How does an antibody hold a surface that is greasy in one patch and charged in the next? The bacterial ribosomal subunit interface protein poses this problem with a helix that presents aliphatic, polar and acidic side chains together, flanked by a glycine-rich loop with a lysine and by the edge of a strand. A binder has to cover the greasy parts while giving each charge and exposed backbone group a suitable partner.

Target, ribosomal subunit interface protein: MQVQINTDKNIKGGVPLSNHVQALLETRLHRYRDRLTRIEAHLSDENGHKSGSGGDDKRCVMEARPRGLHPLAVTHVAGNLDQALTGACEKLERLLESTLSQLDDPRGKPLENFD

Starting antibody Fv, heavy and light variable domains: VH: QVQLPESGPRLVKPSETLSLTCSVSGESISSSGRRWTWIRQHPGKGLEWIGNIKGEVFTNYSPSLKTRLTISIDTSKNQFYLRLNSATAADTAVYYCARGRYFGVSPPTMTLIMDVWGQGTTVTVSS VL: DIVMTQSPLSLPVTPGEPASISCRSSQSLLGDFGGNYLDWYLQKPGQSPQLLIYLASKRFSGVPDRFSGSGSGTYFTLKISRVEAEDVGVYYCMQSDLLPLTFGQGTKVEIK

Predicted structure:
């Protein structure tokens, strides 16, 4: 499972960010590693320092590329990068679970076991 | 108890390939959270980071060496390697291997440290 | 590349005295999560480097508490509260924020 990270001009995108995103995805999405070709994380700081109200100015878009399917994407906005990353990762995990379990369980699967 | 002895030829002729081996003992080279690292120290000068490898394919290389540099891993031998093509006198140095480890108090505030180093091996590039 | 500049390059000390080494970076080492990605290493005579301080101020396991690190952004300091004979060697700062990882030139600490 390949991990690609893209940042806007307001986010440095250094070694600590790269290592953290890779560790987060390995921890949360490990069970899908053979079902995905790659995951892309796109990070932006929507307001910079002079934000008015809101305070949720960090955005993470995560896109997963399942084998044989179109890309799946989620978006999360939060007050800091870690929260934006974690929230997007949780949304992506839930989207992958619902999407892939529907494909793996076609509802017509034989009922071979009793009890 | 993790040890990282370096080995390889101590004399390399100009234009030939500098090749070194780091043997990892005391843990599996496949342990998670590791970046197996090469660093060199030129005579009378400081330390220079060369590059690292995670798993078998995820390499980072110093831009100044990238075109001549290959770092690779053999998990069955518990070893990782440095190859530096087209050696010149400027490549004369003590070469260290080191264990890079993702370390800190808690995510996301973690850093990559080099917590175990080999003893170093001197490589001279000379005719 | 981030240039790391140490001062002084040579530091003669008397045992029992404090010592201080500075390190400047050509750009901020404040990472995207707020940590300062500056580490300190010591290379004792005839030995390989060993980690002392990570994340600017945190002592690595087994490092005596006479060693302390401080600073943020582009300016960092390593202090030894009371130098001991075993503290001689070359001290290096290293930045771990952007590739390539880069070291300062080293500060040689030696007994007067």
């Amino acid at each position: 499972m390949q991990v690609q990270i893209n940042t806007d001009k307001n986010i440095k995108g250094g070694v600590p960010l790269s290592n953290h995103v890779q560790a987060l995805l390995e921890t949360r999405l490990h069970r899908y590693r053979d079902r995905l070709t790659r995951i892309e994380a796109h990070l932006s700081d929507e307001n910079g320092h002079k934000s008015g109200s809101g305070g949720d100015d960090k955005r993470c878009v995560m896109e997963a590329r399942p084998r044989g399917l179109h890309p799946l994407a989620v978006t999360h906005v939060a007050g800091n990068l870690d929260q934006a990353l974690t929230g997007a990762c949780e949304k992506l995990e839930r989207l992958l679970e619902s999407t892939l379990s529907q494909l793996d369980d076609p509802r017509g699967k034989p009922l071979e076991n009793f009890d | 108890q993790v040890q990282l002895p370096e080995s390889g030829p101590r004399l390399v002729k100009p234009s030939e390939t500098l090749s070194l081996t780091c043997s990892v003992s005391g843990e599996s080279i496949s342990s998670s959270g590791r970046r197996w690292t090469w660093i060199r120290q030129h005579p009378g000068k400081g330390l220079e980071w060369i590059g690292n490898i995670k798993g078998e394919v995820f390499t980072n290389y110093s831009p100044s060496l990238k075109t001549r540099l290959t770092i690779s891993i053999d998990t069955s031998k518990n070893q990782f390697y440095l190859r530096l093509n087209s050696a010149t006198a400027a490549d004369t140095a003590v070469y260290y291997c080191a264990r890079g480890r993702y370390f800190g108090v808690s995510p996301p505030t973690m850093t990559l440290i080099m917590d175990v180093w080999g003893q170093g091996t001197t490589v001279t590039v000379s005719s | 590349d981030i240039v790391m500049t140490q001062s002084p390059l040579s530091l003669p000390v008397t045992p029992g005295e404090p010592a201080s080494i500075s390190c400047r970076s050509s750009q901020s080492l404040l990472g995207d999560f707020g940590g300062n990605y500056l580490d300190w290493y010591l290379q004792k005579p005839g030995q390989s480097p060993q980690l002392l301080i990570y994340l600017a101020s945190k002592r690595f396991s087994g490092v005596p508490d006479r060693f302390s690190g401080s600073g943020s952004g582009t300016y960092f300091t390593l202090k030894i509260s009371r130098v001991e004979a075993e503290d001689v060697g070359v001290y290096y700062c290293m930045q771990s924020d952007l590739l390539p990882l880069t070291f300062g030139q080293g500060t040689k600490v030696e007994i007067k």

Numbering runs sequentially along each chain and follows no antibody scheme. Binder residues are labelled heavy or light; residues without a label belong to the target. Every structure and every outcome here is computed, and no experiment has yet tested any of them.

In the starting template, light Asp32 and light Asp97 face Lys12 and its loop, light Phe33 covers Leu17, His20, Leu81 and Asp82, and heavy Lys54 pairs with Glu26 on the helix. Each variant below is compared with the template, which is the best design so far.

Variant 1: light Phe33Leu/Tyr37Trp/Ser96Tyr

Predicted binding is reduced, and the template stays as it is. In CDR-L1, light Leu33 still reaches Leu17, His20, Leu81 and Asp82, and light Trp37 still covers Pro16, as the tyrosine did. In CDR-L3, light Tyr96 gains contact with Val15 and a hydrogen bond to Asn19. Across the interface, heavy Pro108 loses His20 and Asp82, while heavy Pro107 picks up His20. Leucine lacks the flat aromatic face of phenylalanine, which may make its cover less effective, but the contacts alone do not settle the matter.

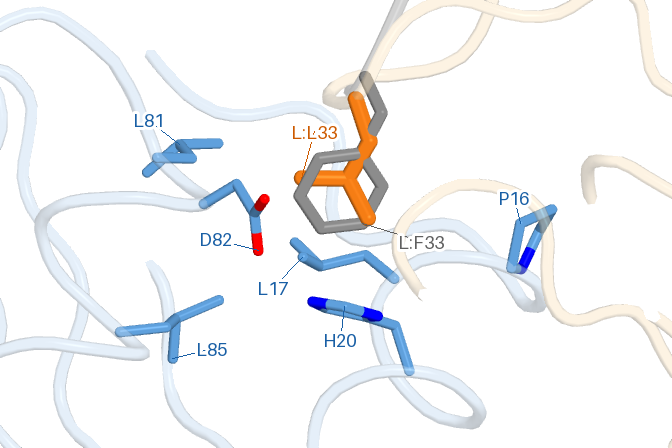
Light Phe33Leu beside Pro16, Leu17, His20, Leu81, Asp82 and Leu85, with the old side chain gray, the new one orange and the target's residues blue. The close-ups each come from a single predicted structure, whose polar contacts are dashed; the text goes by what most predictions agree on, which may be fewer bonds.

Variant 2: heavy Lys54Met, light Asp32Ala/Leu98His

This variant has strongly reduced predicted binding, so the template is kept. In the template, heavy Lys54 (CDR-H2) hydrogen-bonds to Gln22 and forms a salt bridge with Glu26. The side chain of light Asp32 (CDR-L1) hydrogen-bonds to the backbone of Lys12, Gly13 and Gly14, and light Leu98 (CDR-L3) covers Lys12. The variant's placement is too uncertain for new contacts to be read. A likely contributor is light Ala32, whose side chain cannot hydrogen-bond to the loop, though three mutations share the result.

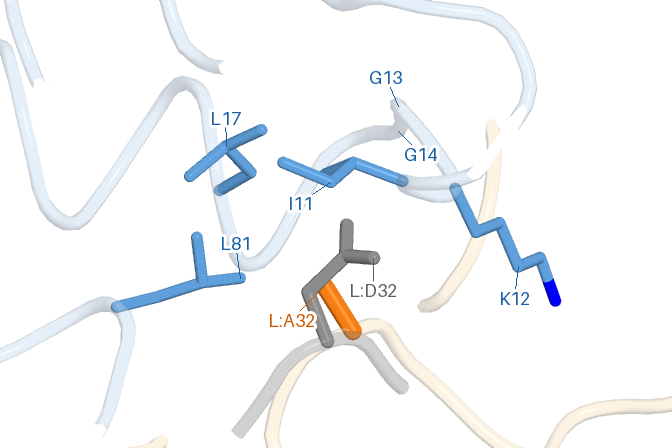
Light Asp32Ala beside Ile11, Lys12, Gly13, Gly14, Leu17 and Leu81.

Variant 3: heavy Arg35Ser, light Ser28Gln/Phe33Ala

Predicted affinity decreases by a large margin, and the template carries on unchanged. Heavy Arg35 (CDR-H1) makes only marginal contact with Asn19 and Gln22 in the template. Light Ser28 (CDR-L1) hydrogen-bonds to Lys12 through its own backbone, while light Phe33 covers the Leu17, His20, Leu81 and Asp82 patch. The model offers no reliable position for the replacements. Alanine is much smaller than phenylalanine and probably leaves that patch poorly covered, although the other two mutations may also contribute.

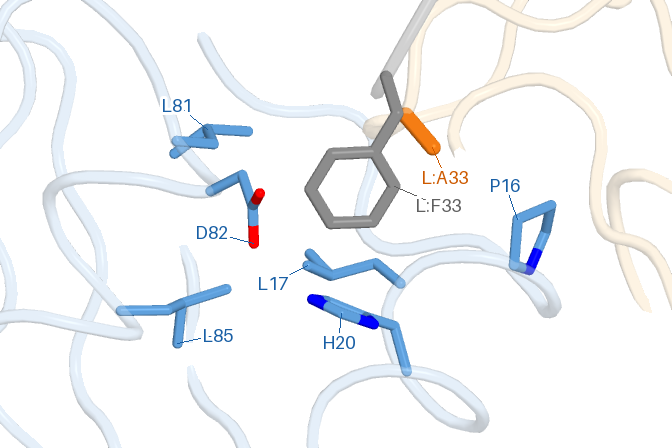
Light Phe33Ala, laid onto the template's pose, beside Pro16, Leu17, His20, Leu81, Asp82 and Leu85.

Variant 4: heavy Lys54Tyr/Tyr102Lys, light Phe33Tyr/Leu99Ser

With these four mutations, predicted binding is strongly reduced; the template remains. They touch the heavy Lys54 pairing with Glu26, the contact of heavy Tyr102 (CDR-H3) with Asn19, the light Phe33 patch, and the contact of light Leu99 (CDR-L3) with Val15. No dependable arrangement emerges for the new side chains. Serine is small and probably covers Val15 less well than leucine does, but nothing here separates that effect from the other three.

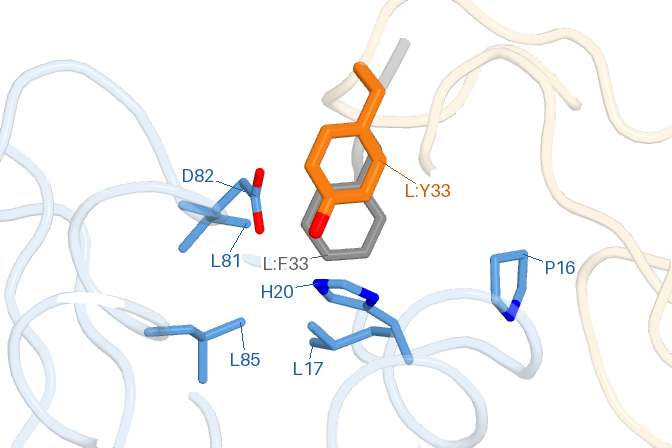
Light Phe33Tyr, laid onto the template's pose, beside Pro16, Leu17, His20, Leu81, Asp82 and Leu85.

Variant 5: heavy Tyr102Phe/Pro108Gly, light Leu98Ile

Predicted binding is reduced, and the template is retained. Two of the replacements keep their partners: heavy Phe102 still lies against Asn19, and light Ile98 against Lys12. Heavy Gly108 (CDR-H3), in contrast, no longer holds a steady contact, where the proline met His20 and Asp82. Light Asp32 also loses its contact with Leu17. Glycine has no side chain to offer, which plausibly accounts for the bare spot near His20.

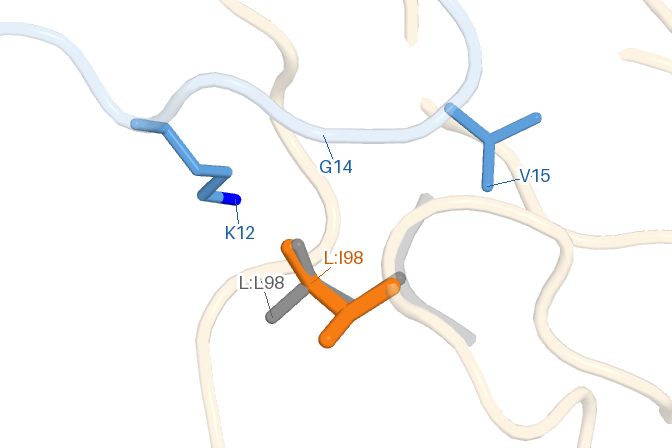
Light Leu98Ile beside Lys12, Gly14 and Val15.

Variant 6: heavy Pro107Ile, light Phe33Val/Leu98Val

The computed result is a large decrease in predicted affinity, and the template is not replaced. Heavy Pro107 (CDR-H3) only grazes His20 in the template, whereas light Phe33 spans four target residues and light Leu98 covers Lys12. The variant's own contacts cannot be read with confidence. Valine is greasy but smaller than phenylalanine, so it may fill the space at light position 33 incompletely. The two companion mutations leave this unproven.

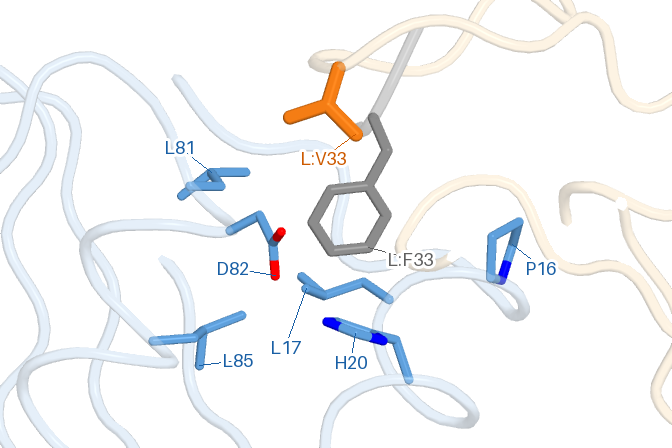
Light Phe33Val, laid onto the template's pose, beside Pro16, Leu17, His20, Leu81, Asp82 and Leu85.

Variant 7: heavy Lys54Gly, light Ser28Thr/Asp32Val/Tyr37Trp

Strongly reduced predicted binding follows, and the template stands. The mutations affect the heavy Lys54 salt bridge with Glu26, the backbone hydrogen bond from light Ser28 to Lys12, the hydrogen bonds from light Asp32 to the loop backbone, and the contact of light Tyr37 with Pro16. No trustworthy new interface replaces them. Valine is nonpolar, so it cannot supply the hydrogen bonds that the aspartate side chain makes; this is a reasonable partial explanation.

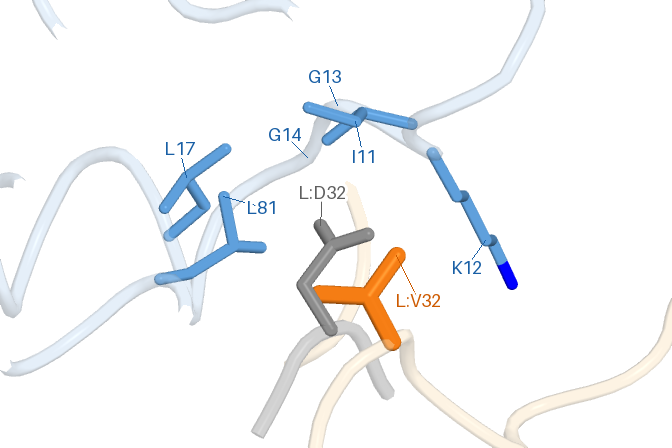
Light Asp32Val beside Ile11, Lys12, Gly13, Gly14, Leu17 and Leu81.

Variant 8: light Leu29Phe/Tyr37Val/Asp97Glu

Predicted binding is again strongly reduced, leaving the template in place. Light Leu29 (CDR-L1) has only a slight contact with Lys12, and light Tyr37 covers Pro16. Light Asp97 (CDR-L3) does more: it forms a salt bridge with Lys12, and its backbone pairs with that of Val15. The model is unsure where the new side chains lie. Glutamate keeps the negative charge but is longer, so a poorer fit beside Lys12 is possible, with the other mutations equally open to suspicion.

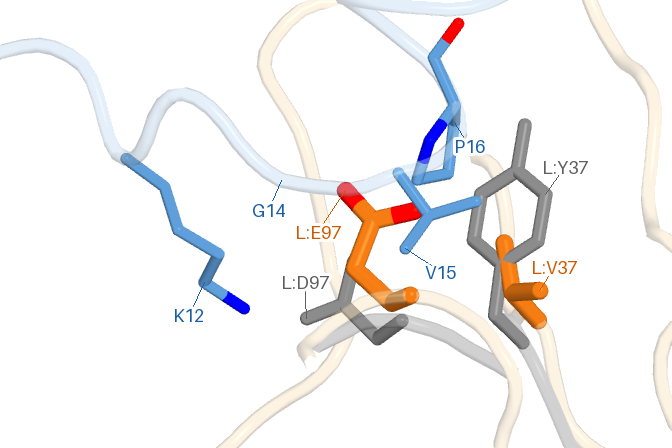
Light Asp97Glu/Tyr37Val, laid onto the template's pose, beside Lys12, Gly14, Val15 and Pro16.

Variant 9: heavy Tyr102Leu/Pro108Glu, light Tyr37Leu/Leu98Trp

Predicted affinity decreases greatly, and the template is unchanged. In the template, heavy Tyr102 meets Asn19, heavy Pro108 meets His20 and Asp82, light Tyr37 meets Pro16 and light Leu98 meets Lys12. The replacements have no well-defined positions. Heavy Glu108 brings a negative charge to a spot next to Asp82, where repulsion is likely, but the variant cannot show how much of the loss belongs to it.

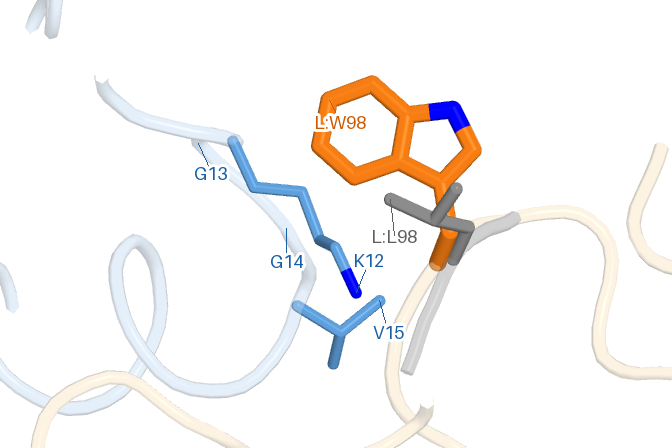
Light Leu98Trp, laid onto the template's pose, beside Lys12, Gly13, Gly14 and Val15.

Variant 10: heavy Arg35Ile, light Leu30Arg/Phe33Ser/Asp97Gly

This combination strongly reduces predicted binding, and the template is kept. Light Leu30 (CDR-L1) hydrogen-bonds to Lys12 through its backbone, light Asp97 pairs its charge with the same lysine, light Phe33 covers its mixed patch, and heavy Arg35 is marginal. The new contacts remain unresolved. Around Lys12 the mutations add a positive charge and remove a negative one, an electrostatic change that probably disfavors binding.

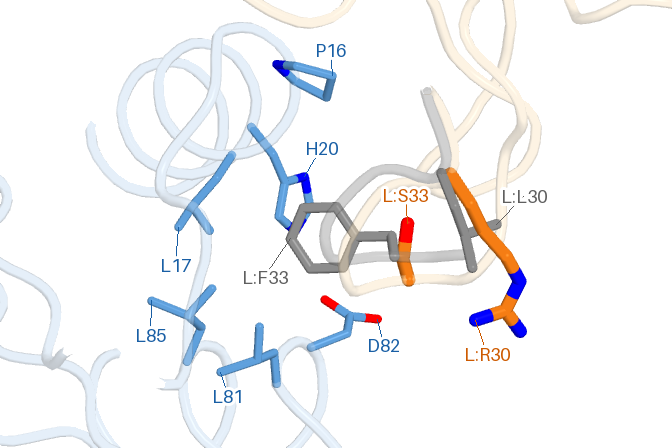
Light Phe33Ser/Leu30Arg, laid onto the template's pose, beside Pro16, Leu17, His20, Leu81, Asp82 and Leu85.

Variant 11: heavy Lys54Tyr/Tyr102Leu/Leu112Thr

Predicted binding is improved, and this variant becomes the template. Heavy Tyr54 gives up the salt bridge with Glu26 but keeps a hydrogen bond to Gln22 and also lies against it. Heavy Leu102 still touches Asn19. Heavy Thr112 (CDR-H3) turns a marginal contact with Asn19 into a hydrogen bond, and heavy Arg35 now hydrogen-bonds to Asn19 and Gln22. Light Phe33 adds Pro16, while light Asp32 loses Leu81. A better match of polar groups along the helix may explain the gain, which the three mutations share.

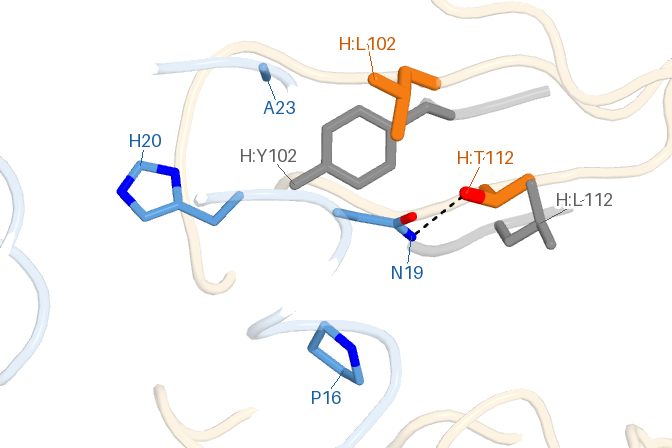
Heavy Tyr102Leu/Leu112Thr beside Pro16, Asn19, His20 and Ala23.

Variant 12: heavy Gly33Phe/Thr59Ile, light Leu30Val/Leu99His

Predicted affinity increases, and these mutations join the template. Heavy Gly33 (CDR-H1) barely meets Glu26, whereas heavy Phe33 lies against both Ala23 and Glu26. Heavy Phe58 (CDR-H2) gains Val3. Light Val30 keeps its backbone hydrogen bond to Lys12, light His99 keeps Val15, and heavy position 59 has no steady contact before or after. The large aromatic ring of heavy Phe33 probably helps by covering helix surface that glycine leaves open.

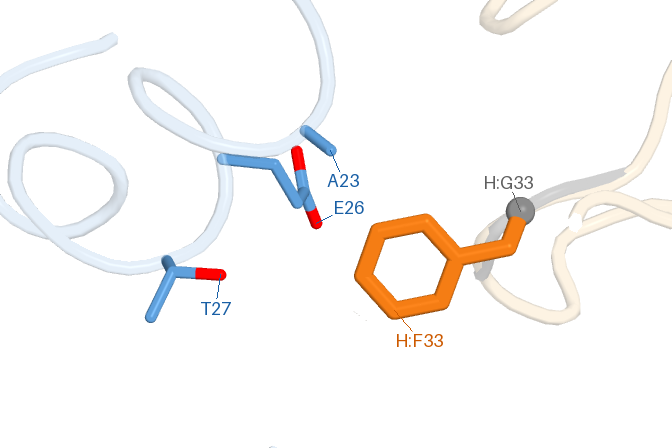
Heavy Gly33Phe beside Ala23, Glu26 and Thr27.

Variant 13: heavy Glu56Ser/Phe103Thr/Met110Ile

Once more predicted binding is improved, and the variant is the new template. The side chain of heavy Ser56 (CDR-H2) hydrogen-bonds to the backbone of Met1, where the glutamate has no steady contact. Heavy Ile110 (CDR-H3) moves from Ala23 to Asn19, and heavy position 103 stays without a steady partner. Elsewhere, heavy Ser32 hydrogen-bonds to Glu26, heavy Val57 pairs backbone to backbone with Val3, and heavy Pro107 reaches Asp82; light Asp32 loses Leu17. Small, polar serine seems to suit the exposed backbone at Met1, though its share of the gain is not isolated.

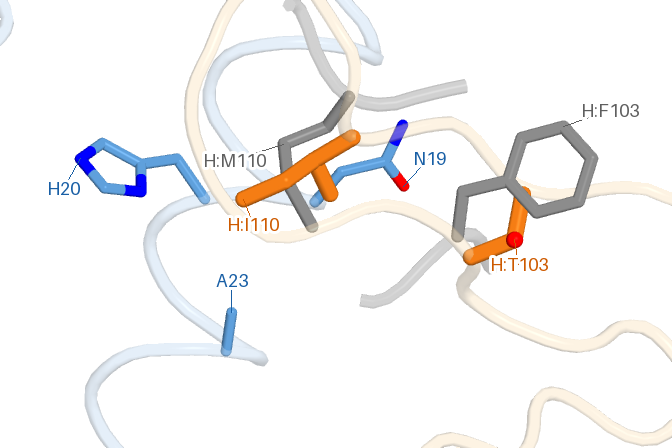
Heavy Met110Ile/Phe103Thr beside Asn19, His20 and Ala23.

Variant 14: heavy Tyr54Gln, light Asp97Phe/Leu98Tyr

Predicted binding is reduced, and the template holds. Heavy Gln54 keeps a hydrogen bond to Gln22 but loses Glu26, which the tyrosine both covers and hydrogen-bonds. Light Phe97 covers Lys12 and Pro16 and keeps the backbone pairing with Val15, yet the salt bridge with Lys12 is gone. Light Tyr98 hydrogen-bonds to the backbone of Lys12 and touches Gly14. Heavy Arg35 also loses its hydrogen bond to the backbone of Ser18. The uncharged phenylalanine leaves Lys12 without its partner at light position 97, a probable cost that the new contacts do not repay.

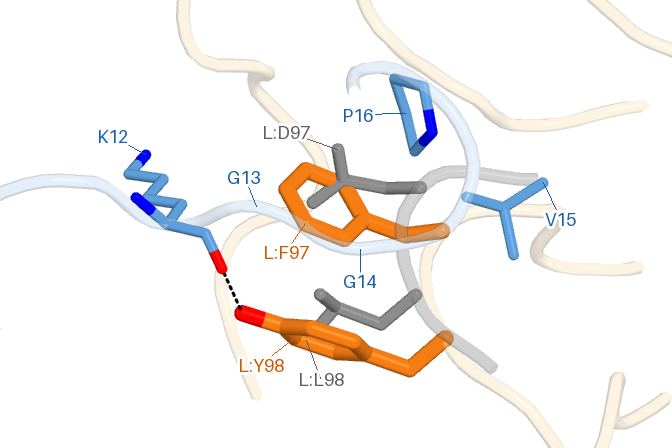
Light Asp97Phe/Leu98Tyr beside Lys12, Gly13, Gly14, Val15 and Pro16.

Variant 15: heavy Phe58Tyr/Pro107Val/Thr111Val

Predicted affinity decreases, and the template is not changed. Heavy Tyr58 keeps Val3 but loses Ile5. Heavy Val107 still meets His20 and Asp82, and heavy position 111 remains marginal near Asn19. Heavy Phe33 loses Thr27, and heavy Arg34 loses its backbone hydrogen bond to Gln22. The hydroxyl of tyrosine may sit less comfortably than plain phenylalanine beside aliphatic Val3 and Ile5, but the losses elsewhere have no evident single cause.

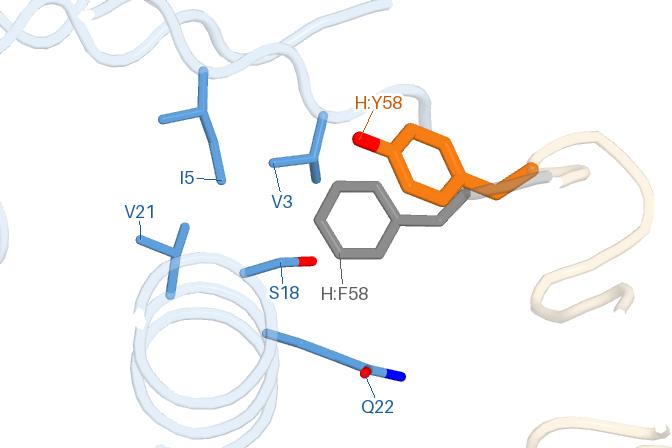
Heavy Phe58Tyr beside Val3, Ile5, Ser18, Val21 and Gln22.

The best design overall is the template formed by variant 13, whose predicted binding is far better than that of the starting antibody.

Final antibody Fv, heavy and light variable domains: VH: QVQLPESGPRLVKPSETLSLTCSVSGESISSSFRRWTWIRQHPGKGLEWIGNIYGSVFINYSPSLKTRLTISIDTSKNQFYLRLNSATAADTAVYYCARGRLTGVSPPTITTIMDVWGQGTTVTVSS VL: DIVMTQSPLSLPVTPGEPASISCRSSQSLVGDFGGNYLDWYLQKPGQSPQLLIYLASKRFSGVPDRFSGSGSGTYFTLKISRVEAEDVGVYYCMQSDLHPLTFGQGTKVEIK

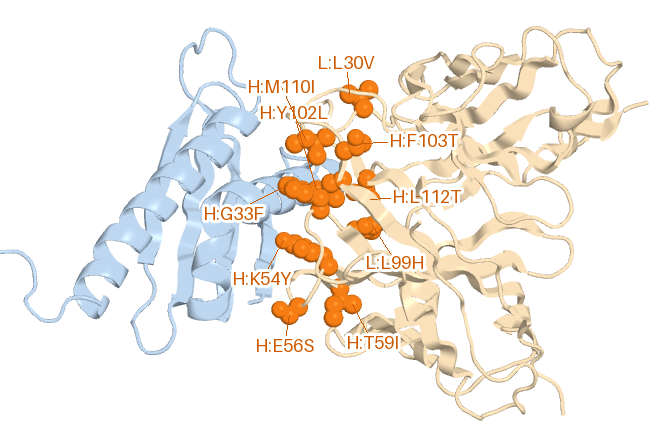
The whole final complex, with the target pale blue, the binder pale orange and the side chains that differ from the start shown as orange spheres.

What this target wants from a binder

At the Lys12 loop, the predictions favor acidic light-chain residues. Light Asp32 hydrogen-bonds to the loop backbone and light Asp97 pairs with the lysine; every variant that replaces either one loses predicted binding, even when glutamate preserves the charge at position 97. Nearby, light Phe33 favors keeping its aromatic ring: leucine, valine, alanine, serine and tyrosine all appear in weaker variants. Light Tyr37 against Pro16 and light Leu98 against Lys12 also look best left alone. All these mutations come in combinations, so each lesson is a tendency rather than a proof.

Along the helix, the final model favors heavy Phe33 over Ala23, Glu26 and Thr27, heavy Tyr54 over Gln22 and Glu26, and polar partners for Asn19 and Gln22 from heavy Arg35 and heavy Thr112. Heavy Leu102 and heavy Tyr54 each occur in both a strongly weakened variant and an improved one, so their value may depend on their surroundings. At the strand edge, heavy Phe58 suits Val3 and Ile5, while heavy Ser56 serves the backbone of Met1.

The predictions advise against leaving Lys12 without its acidic partners, shrinking the side chain at light position 33, or placing a negative charge near Asp82. They also favor leaving heavy Pro107 in place, since both replacements accompany weaker predicted binding, even where valine keeps the same contacts.